# Side-chain swaps in a minibinder against McrA

A tryptophan sits at the heart of the site considered here on the 5-methylcytosine-specific restriction endonuclease McrA from Pseudomonadota. Nothing below comes from a binding experiment: structures and outcomes alike are predictions.

Target sequence: MTGRALQERRLRIWSRNPHCAGCGRLVAMHEFELDHIVALTNGGADVDDNCQVLCIGPDGCHHRKTQTDLGRST

Starting binder, 85 residues: SELLELLEELLEEEDPEEIKRILRRIRKAAEKRVKTTKSKKIREILESLIAIIASVLEFDIDWDEEMLELFKEVIRERIEEIKAQ

In silico complex, binder last:
Amino acid sequence: MTGRALQERRLRIWSRNPHCAGCGRLVAMHEFELDHIVALTNGGADVDDNCQVLCIGPDGCHHRKTQTDLGRST
Amino acid sequence: SELLELLEELLEEEDPEEIKRILRRIRKAAEKRVKTTKSKKIREILESLIAIIASVLEFDIDWDEEMLELFKEVIRERIEEIKAQ
Repeated sequence: MTGRALQERRLRIWSRNPHCAGCGRLVAMHEFELDHIVALTNGGADVDDNCQVLCIGPDGCHHRKTQTDLGRST
Repeated sequence: SELLELLEELLEEEDPEEIKRILRRIRKAAEKRVKTTKSKKIREILESLIAIIASVLEFDIDWDEEMLELFKEVIRERIEEIKAQ
């Protein structure tokens, strides 16, 4: 996905529901990552329906999901 | 209602400075209505709208034509949600 298309996807998804999908808190435009619900490396599609907003930071939901995705192979 | 009229005015505006001005008015109107509404659904819609607008205003988004139209489509969806209540 191009940088323009990615910017549009971020705005489209976040502005419709500006809540972290993990913890539910409201997040600002710079306080989230757009996350694939099923990671691409696990066969997830690169489409909007497989995208969610997750809050960032060392204790953020994006970080926690990344750790879970890495550990779930066992 | 004052909030719905402002939202529809935003849909017709293309000038970035006027968009910021209208967004500030929308935020104020939404904050006022969230204090008085008895509808949990309306409160949720308004809180989401306020958060979006506050972030957009804080980061001084540089609107081009395509980003503005995408944002206006989100605003149209919010208008329909409010009207459905």

That tryptophan, Trp14, lies in a helical stretch of the target with Arg4, Glu8, Leu11, Ser15 and Arg16, beside loops carrying Pro18, Leu26 and Met29. The binder's third helix covers Trp14 and the loops, while its fourth follows the helical stretch. Each variant is made from, and compared with, the baseline, meaning the best design so far. All swaps are in the binder.

## I52E, D64L and M67T

Binder Ile52 rests against target Trp14, Ser15 and Pro18, Asp64 forms a salt bridge with target Arg4, and Met67 lies on target Glu8 and Leu11. Swapping all three is predicted to destabilize the complex. No reliable binding arrangement emerges. A charge placed against nonpolar rings, a lost salt bridge and a shortened side chain could each contribute.

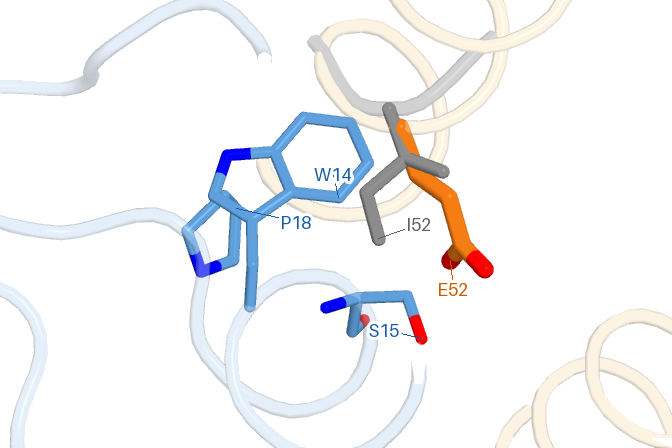
I52E, laid onto the earlier design's pose, with the old side chain gray, the new one orange and target Trp14, Ser15 and Pro18 blue. Only one of the repeated predictions is pictured each time, with dashes for its possible hydrogen bonds; the text counts only contacts that most of the models share.

## S55N

Ser55, on the binder's third helix, touches target Trp14 and Ala28 and hydrogen-bonds to the backbone of target Met29. With asparagine here, predicted affinity is lower. The binder's placement becomes uncertain, perhaps because the larger amide fits poorly so close to the target backbone.

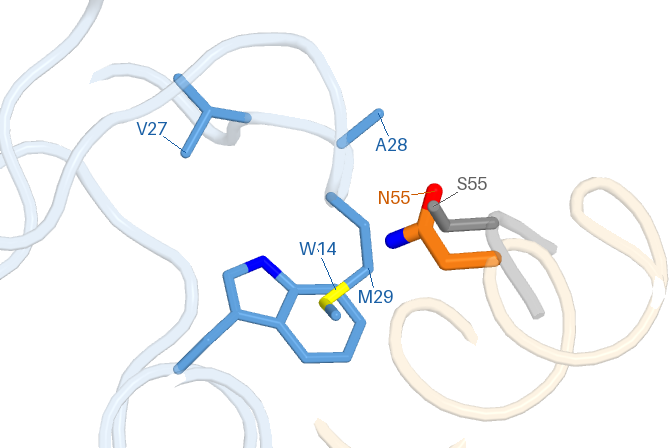
S55N beside target Trp14, Ala28 and Met29.

## S48I

Earlier in the same helix, Ser48 contacts target Pro18. The isoleucine variant comes out ahead in the prediction and becomes the baseline. Ile48 keeps the contact, and binder Val74 gains one with target Arg16. A branched hydrocarbon probably suits the nonpolar proline ring better than a hydroxyl does.

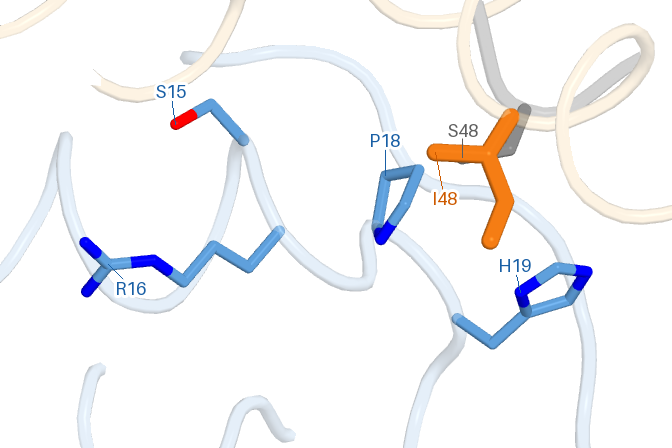
S48I with target Pro18 and His19.

## E66S, V74I and R78M

On the binder's fourth helix, Glu66 pairs with target Arg4 but lies near the like-charged target Glu8. Val74 touches target Ser15 and Arg16, and Arg78 hydrogen-bonds to the backbone of both. The triple swap is inferior by the score, and its contacts cannot be assigned with confidence. Serine cannot form the salt bridge, nor methionine those hydrogen bonds, so either loss may matter.

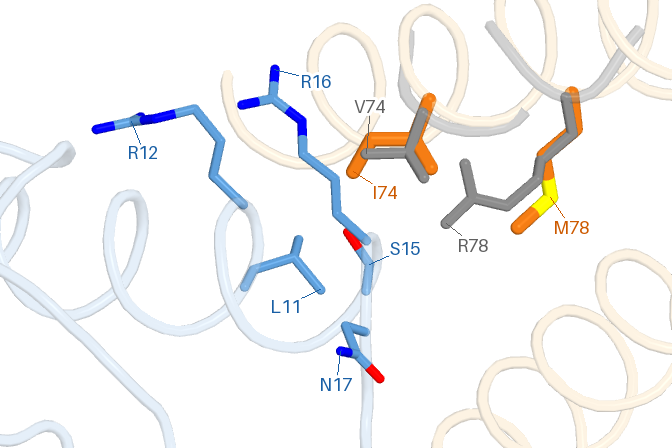
V74I and R78M near target Arg12, Ser15 and Arg16.

## A51M, I52E and V56A

Along the third helix, Ala51 meets target Leu26, Ile52 covers target Trp14, Ser15 and Pro18, and Val56 grazes target Met29. Together the swaps are predicted to diminish binding sharply. The variant finds no dependable position on the target. Glutamate at 52 is again a suspect, since burying a charge is costly, but it has not been tested alone.

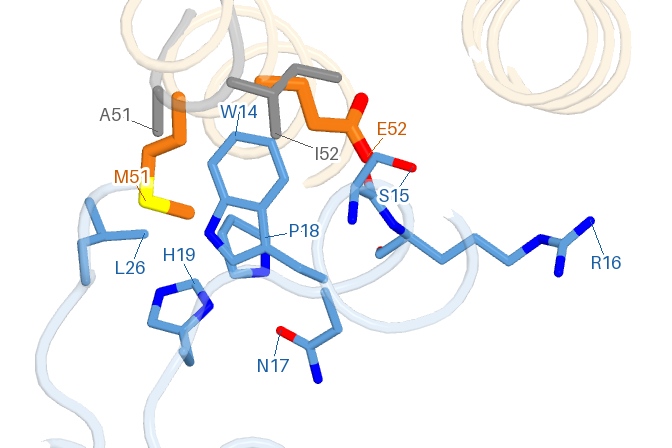
I52E and A51M, laid onto the earlier design's pose, with target Trp14, Pro18 and Leu26.

## I52L, M67F and E77N

Ile52 sits on the same patch around target Trp14, Met67 lies along target Gln7, Glu8 and Leu11, and Glu77 forms a salt bridge with target Arg16. This variant comes out far behind in the prediction, without a trustworthy model of its interface. A rigid phenyl ring may fit badly where flexible methionine lay, although the three effects cannot be separated.

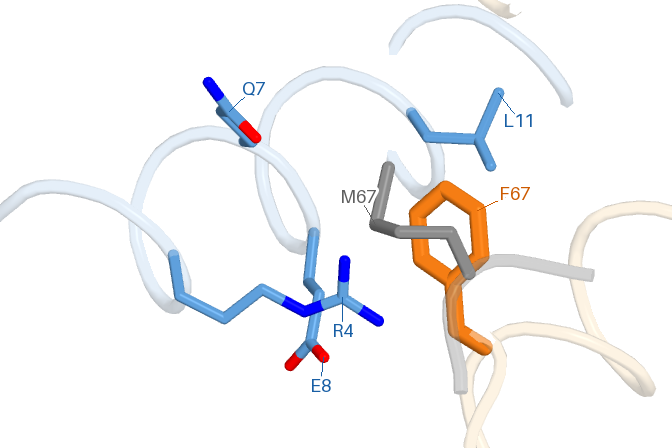
M67F with target Arg4, Gln7, Glu8 and Leu11.

## A51V

Binder Ala51 offers only a methyl group to target Leu26. Valine is predicted to stabilize the complex, and A51V joins S48I in the baseline. Val51 still touches Leu26, plausibly covering more of its hydrophobic surface. Elsewhere, Ser55 loses contact with target Ala28 and Asp64 comes near the negative charge of target Glu8.

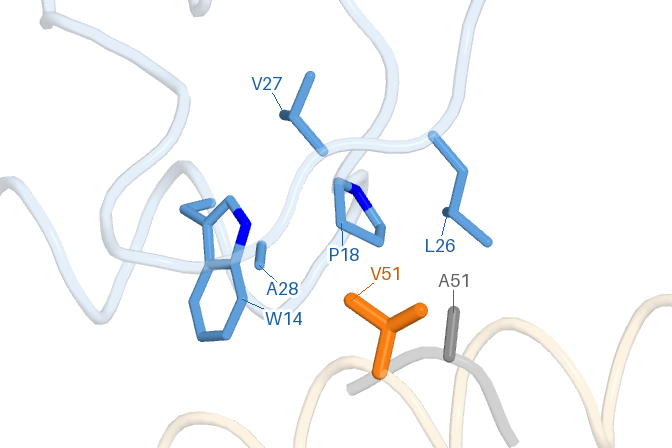
A51V among target Trp14, Pro18 and Leu26.

## S55N alongside Ile48 and Val51

Ser55 now touches target Trp14 and Met29, retaining its hydrogen bond to the Met29 backbone. Predicted affinity is much lower with asparagine. Asn55 makes the same contacts, while Val51 gains target Trp14 and binder Ile61 loses target Met29. These shifts do not explain so large a drop, though crowding remains a possibility.

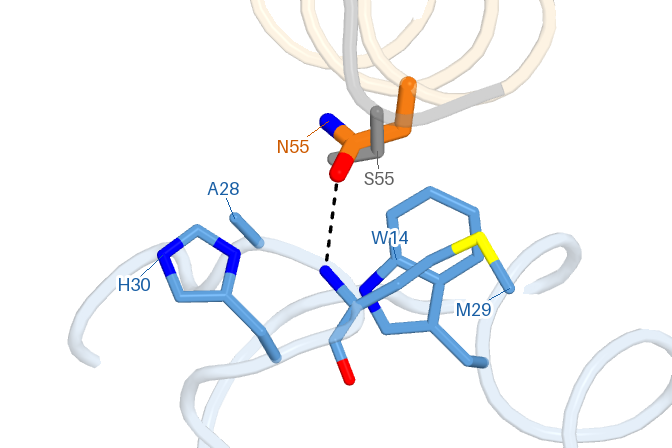
S55N next to target Trp14, Met29 and His30.

## V74G

Val74, in the fourth helix, leans on target Ser15. Removing its side chain leaves the prediction essentially unchanged, and the baseline stays. Gly74 has no persistent target contact, which suggests that the valine contributes little.

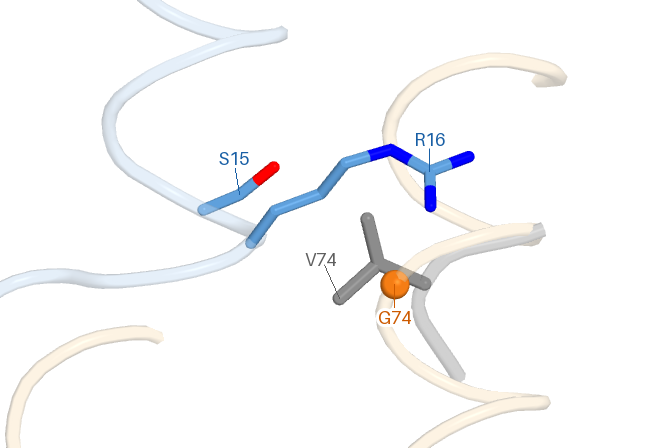
V74G opposite target Ser15 and Arg16.

## R78E

Binder Arg78 donates hydrogen bonds to the backbone of target Ser15 and Arg16. Reversing its charge is predicted to diminish binding. Glu78 makes no lasting contact and Glu77 loses its salt bridge to target Arg16, although Ile61 gains target Leu11. The likely cause is that a carboxylate cannot donate hydrogen bonds to backbone carbonyls.

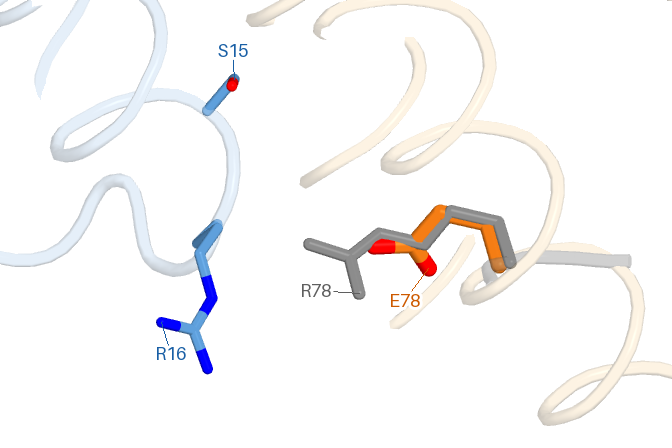
R78E with target Ser15 and Arg16.

## S55V, D64Y and E77D

Ser55 hydrogen-bonds to target Met29, while Asp64 and Glu77 pair with target Arg4 and Arg16, respectively. By the score, the variant is far inferior. How it would sit on the target is unresolved. Valine lacks the hydroxyl, tyrosine lacks the charge and aspartate has less reach, so several polar links may weaken at once.

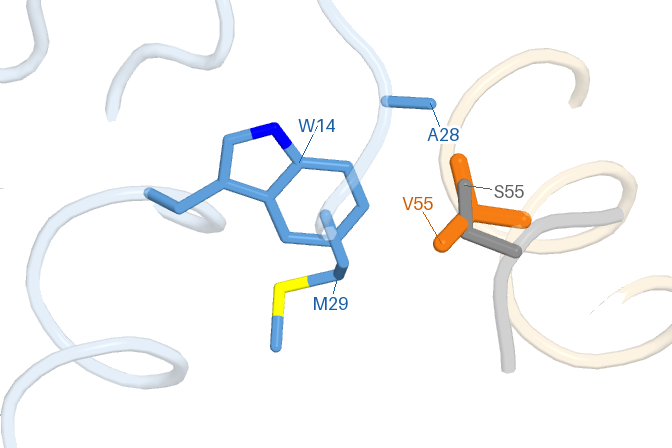
S55V near target Trp14, Ala28 and Met29.

## M67E

Met67, early in the fourth helix, lies against target Glu8 and Leu11. Glutamate is predicted to destabilize the complex severely, and no convincing arrangement remains. The new carboxylate would face both a like charge and a hydrophobic side chain, a probable double penalty.

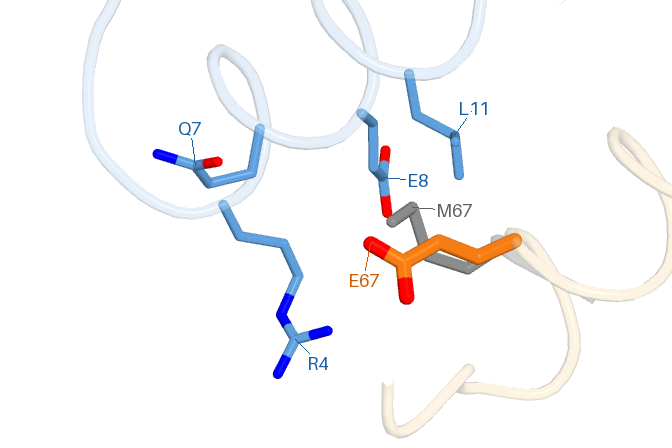
M67E beside target Gln7, Glu8 and Leu11.

## V51T, E66S and V74L

Val51 contacts target Leu26, Glu66 lies near target Glu8, and Val74 touches target Ser15. The combination comes out behind in the prediction. Thr51 meets target Pro18 instead, Ser66 hydrogen-bonds to Glu8, and Leu74 reaches target Leu11 and Arg16. Binder Arg78 loses its bonds to the target backbone, which, with the lost Leu26 contact, may outweigh the new interactions.

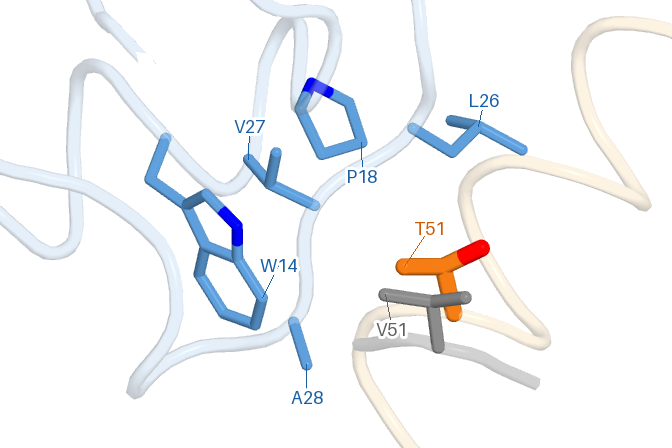
V51T with target Trp14, Pro18 and Leu26.

## E31R, L70I and V74G

Glu31, on the binder's second helix, has no regular target partner, whereas Leu70 touches target Arg12 and Val74 touches target Ser15. Predicted affinity is much higher, and all three swaps enter the baseline. Ile70 spans target Glu8, Leu11 and Arg12, while Arg31 and Gly74 make no stable contact. The broader nonpolar packing makes L70I a plausible source, especially as V74G alone changed little, but no variant isolates it.

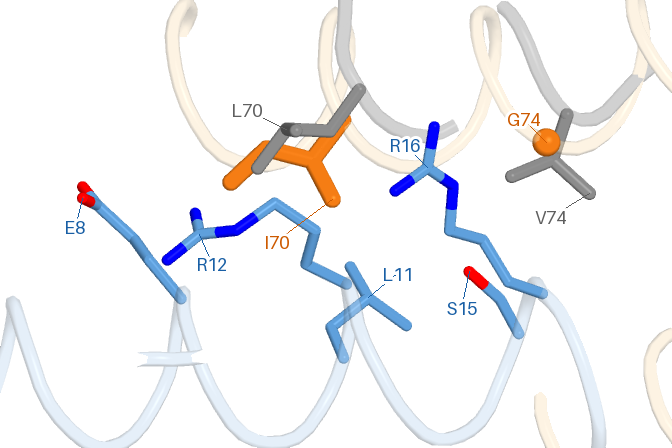
L70I and V74G along target Glu8, Leu11, Arg12 and Ser15.

## L10F, I52L and E77L

Leu10, on the binder's first helix, does not engage the target. Ile52 covers target Trp14, Ser15 and Pro18, and Glu77 now only brushes target Arg16. These swaps are predicted to boost binding and are all carried forward.

Contacts at the three positions stay as they were. However, binder Trp63 now reaches target Leu11 and Met29, Glu66 pairs with target Arg4, and Asp64 is no longer close to target Glu8. The gain may reflect a subtle reseating of the binder that cannot be credited to one swap.

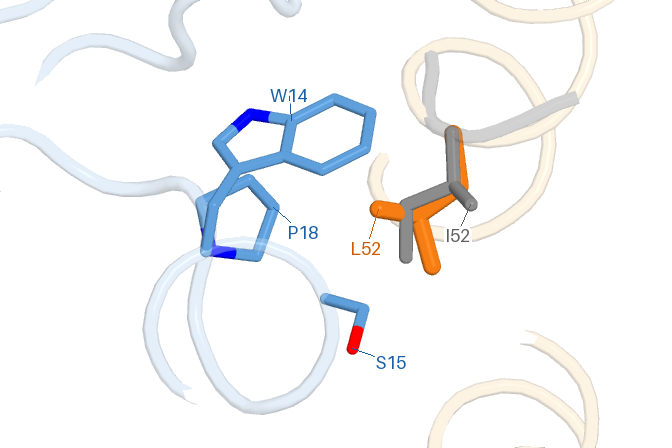
I52L against target Trp14, Ser15 and Pro18.

## D64W

Asp64, in the loop before the fourth helix, forms a salt bridge with target Arg4. The tryptophan variant is level with the baseline by the score and is not kept. Trp64 lies across target Arg4, Gln7 and Glu8 and hydrogen-bonds to the last. These gains may be offset by the loss of both salt bridges to Arg4 and of the binder's Trp63 contacts.

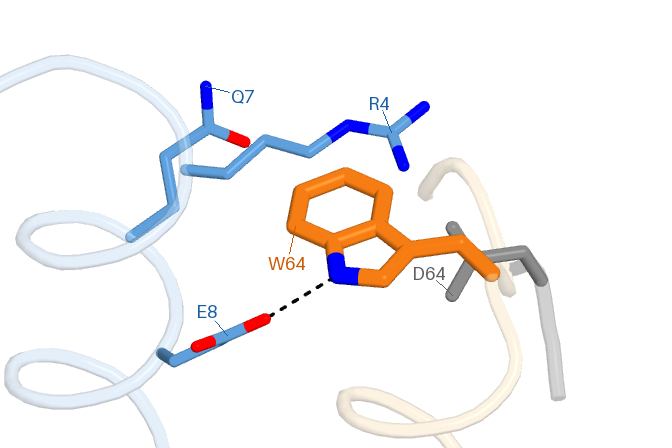
D64W with target Arg4, Gln7 and Glu8.

## E47M, E58A and L77P

Binder Glu47, Glu58 and Leu77 just skim target Leu26, His30 and Arg16, respectively. Predicted affinity is about the same after the swaps, so the baseline stands. Met47 remains marginal, and Ala58 and Pro77 have no consistent partners. Binder Val56, Phe59 and Phe71 pick up target Trp14, Met29 and Ser15, respectively, perhaps balancing the lost Trp63 contacts and Glu66 salt bridge. Proline usually disrupts helices but may be tolerated this late in the chain.

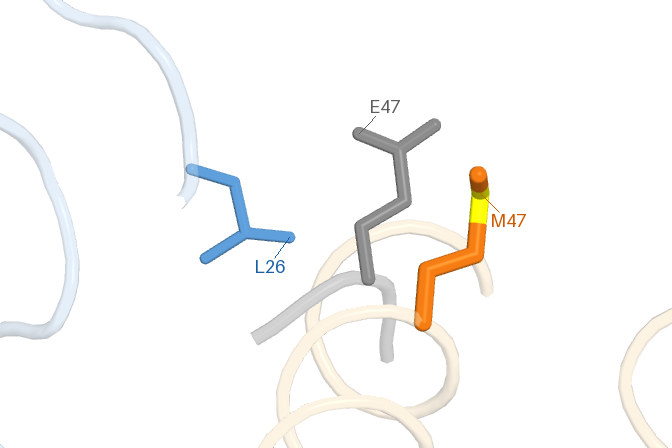
E47M near target Leu26.

## I61V

Ile61, in the loop after the third helix, rests on target Met29. Shortening it to valine makes no appreciable difference to the prediction, and isoleucine is retained. Val61 keeps the contact, so the extra carbon appears dispensable.

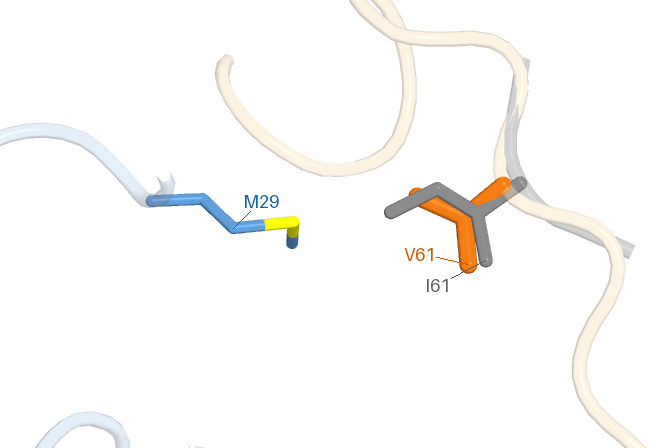
I61V beside target Met29.

## The resulting design and what the site favors

The best design carries L10F, E31R, S48I, A51V, I52L, L70I, V74G and E77L. It comes out far ahead of the start in the prediction, with a confidently modelled interface.

Final sequence: SELLELLEEFLEEEDPEEIKRILRRIRKAARKRVKTTKSKKIREILEILIVLIASVLEFDIDWDEEMLEIFKEGIRLRIEEIKAQ

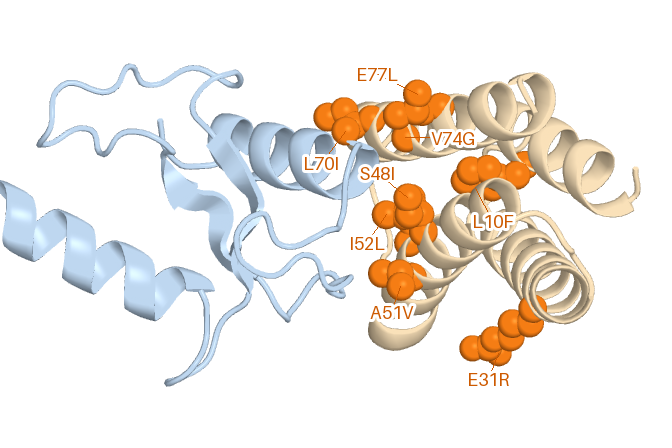
The whole final complex, with the target pale blue, the binder pale orange and side chains that differ from the start as orange spheres.

The predictions favor two nonpolar patches on the binder. On the third helix, isoleucine at 48 covers target Pro18 and His19, valine at 51 meets target Leu26, and leucine or isoleucine at 52 lies on target Trp14. On the fourth, Met67, Ile70 and Phe71 gather around target Leu11, joined by Trp63 from the loop.

The favored polar contacts are a small serine at 55 and an arginine at 78, both bonding to the target backbone. Acidic residues at 64 and 66 pair with target Arg4, although tryptophan serves about as well at 64. Positions 61, 74 and 77 appear more permissive.

The predictions argue against asparagine at 55 and against glutamate at 67 or 78. Evidence from combined swaps also cautions against glutamate at 52, threonine at 51 and replacing Met67 with threonine or phenylalanine.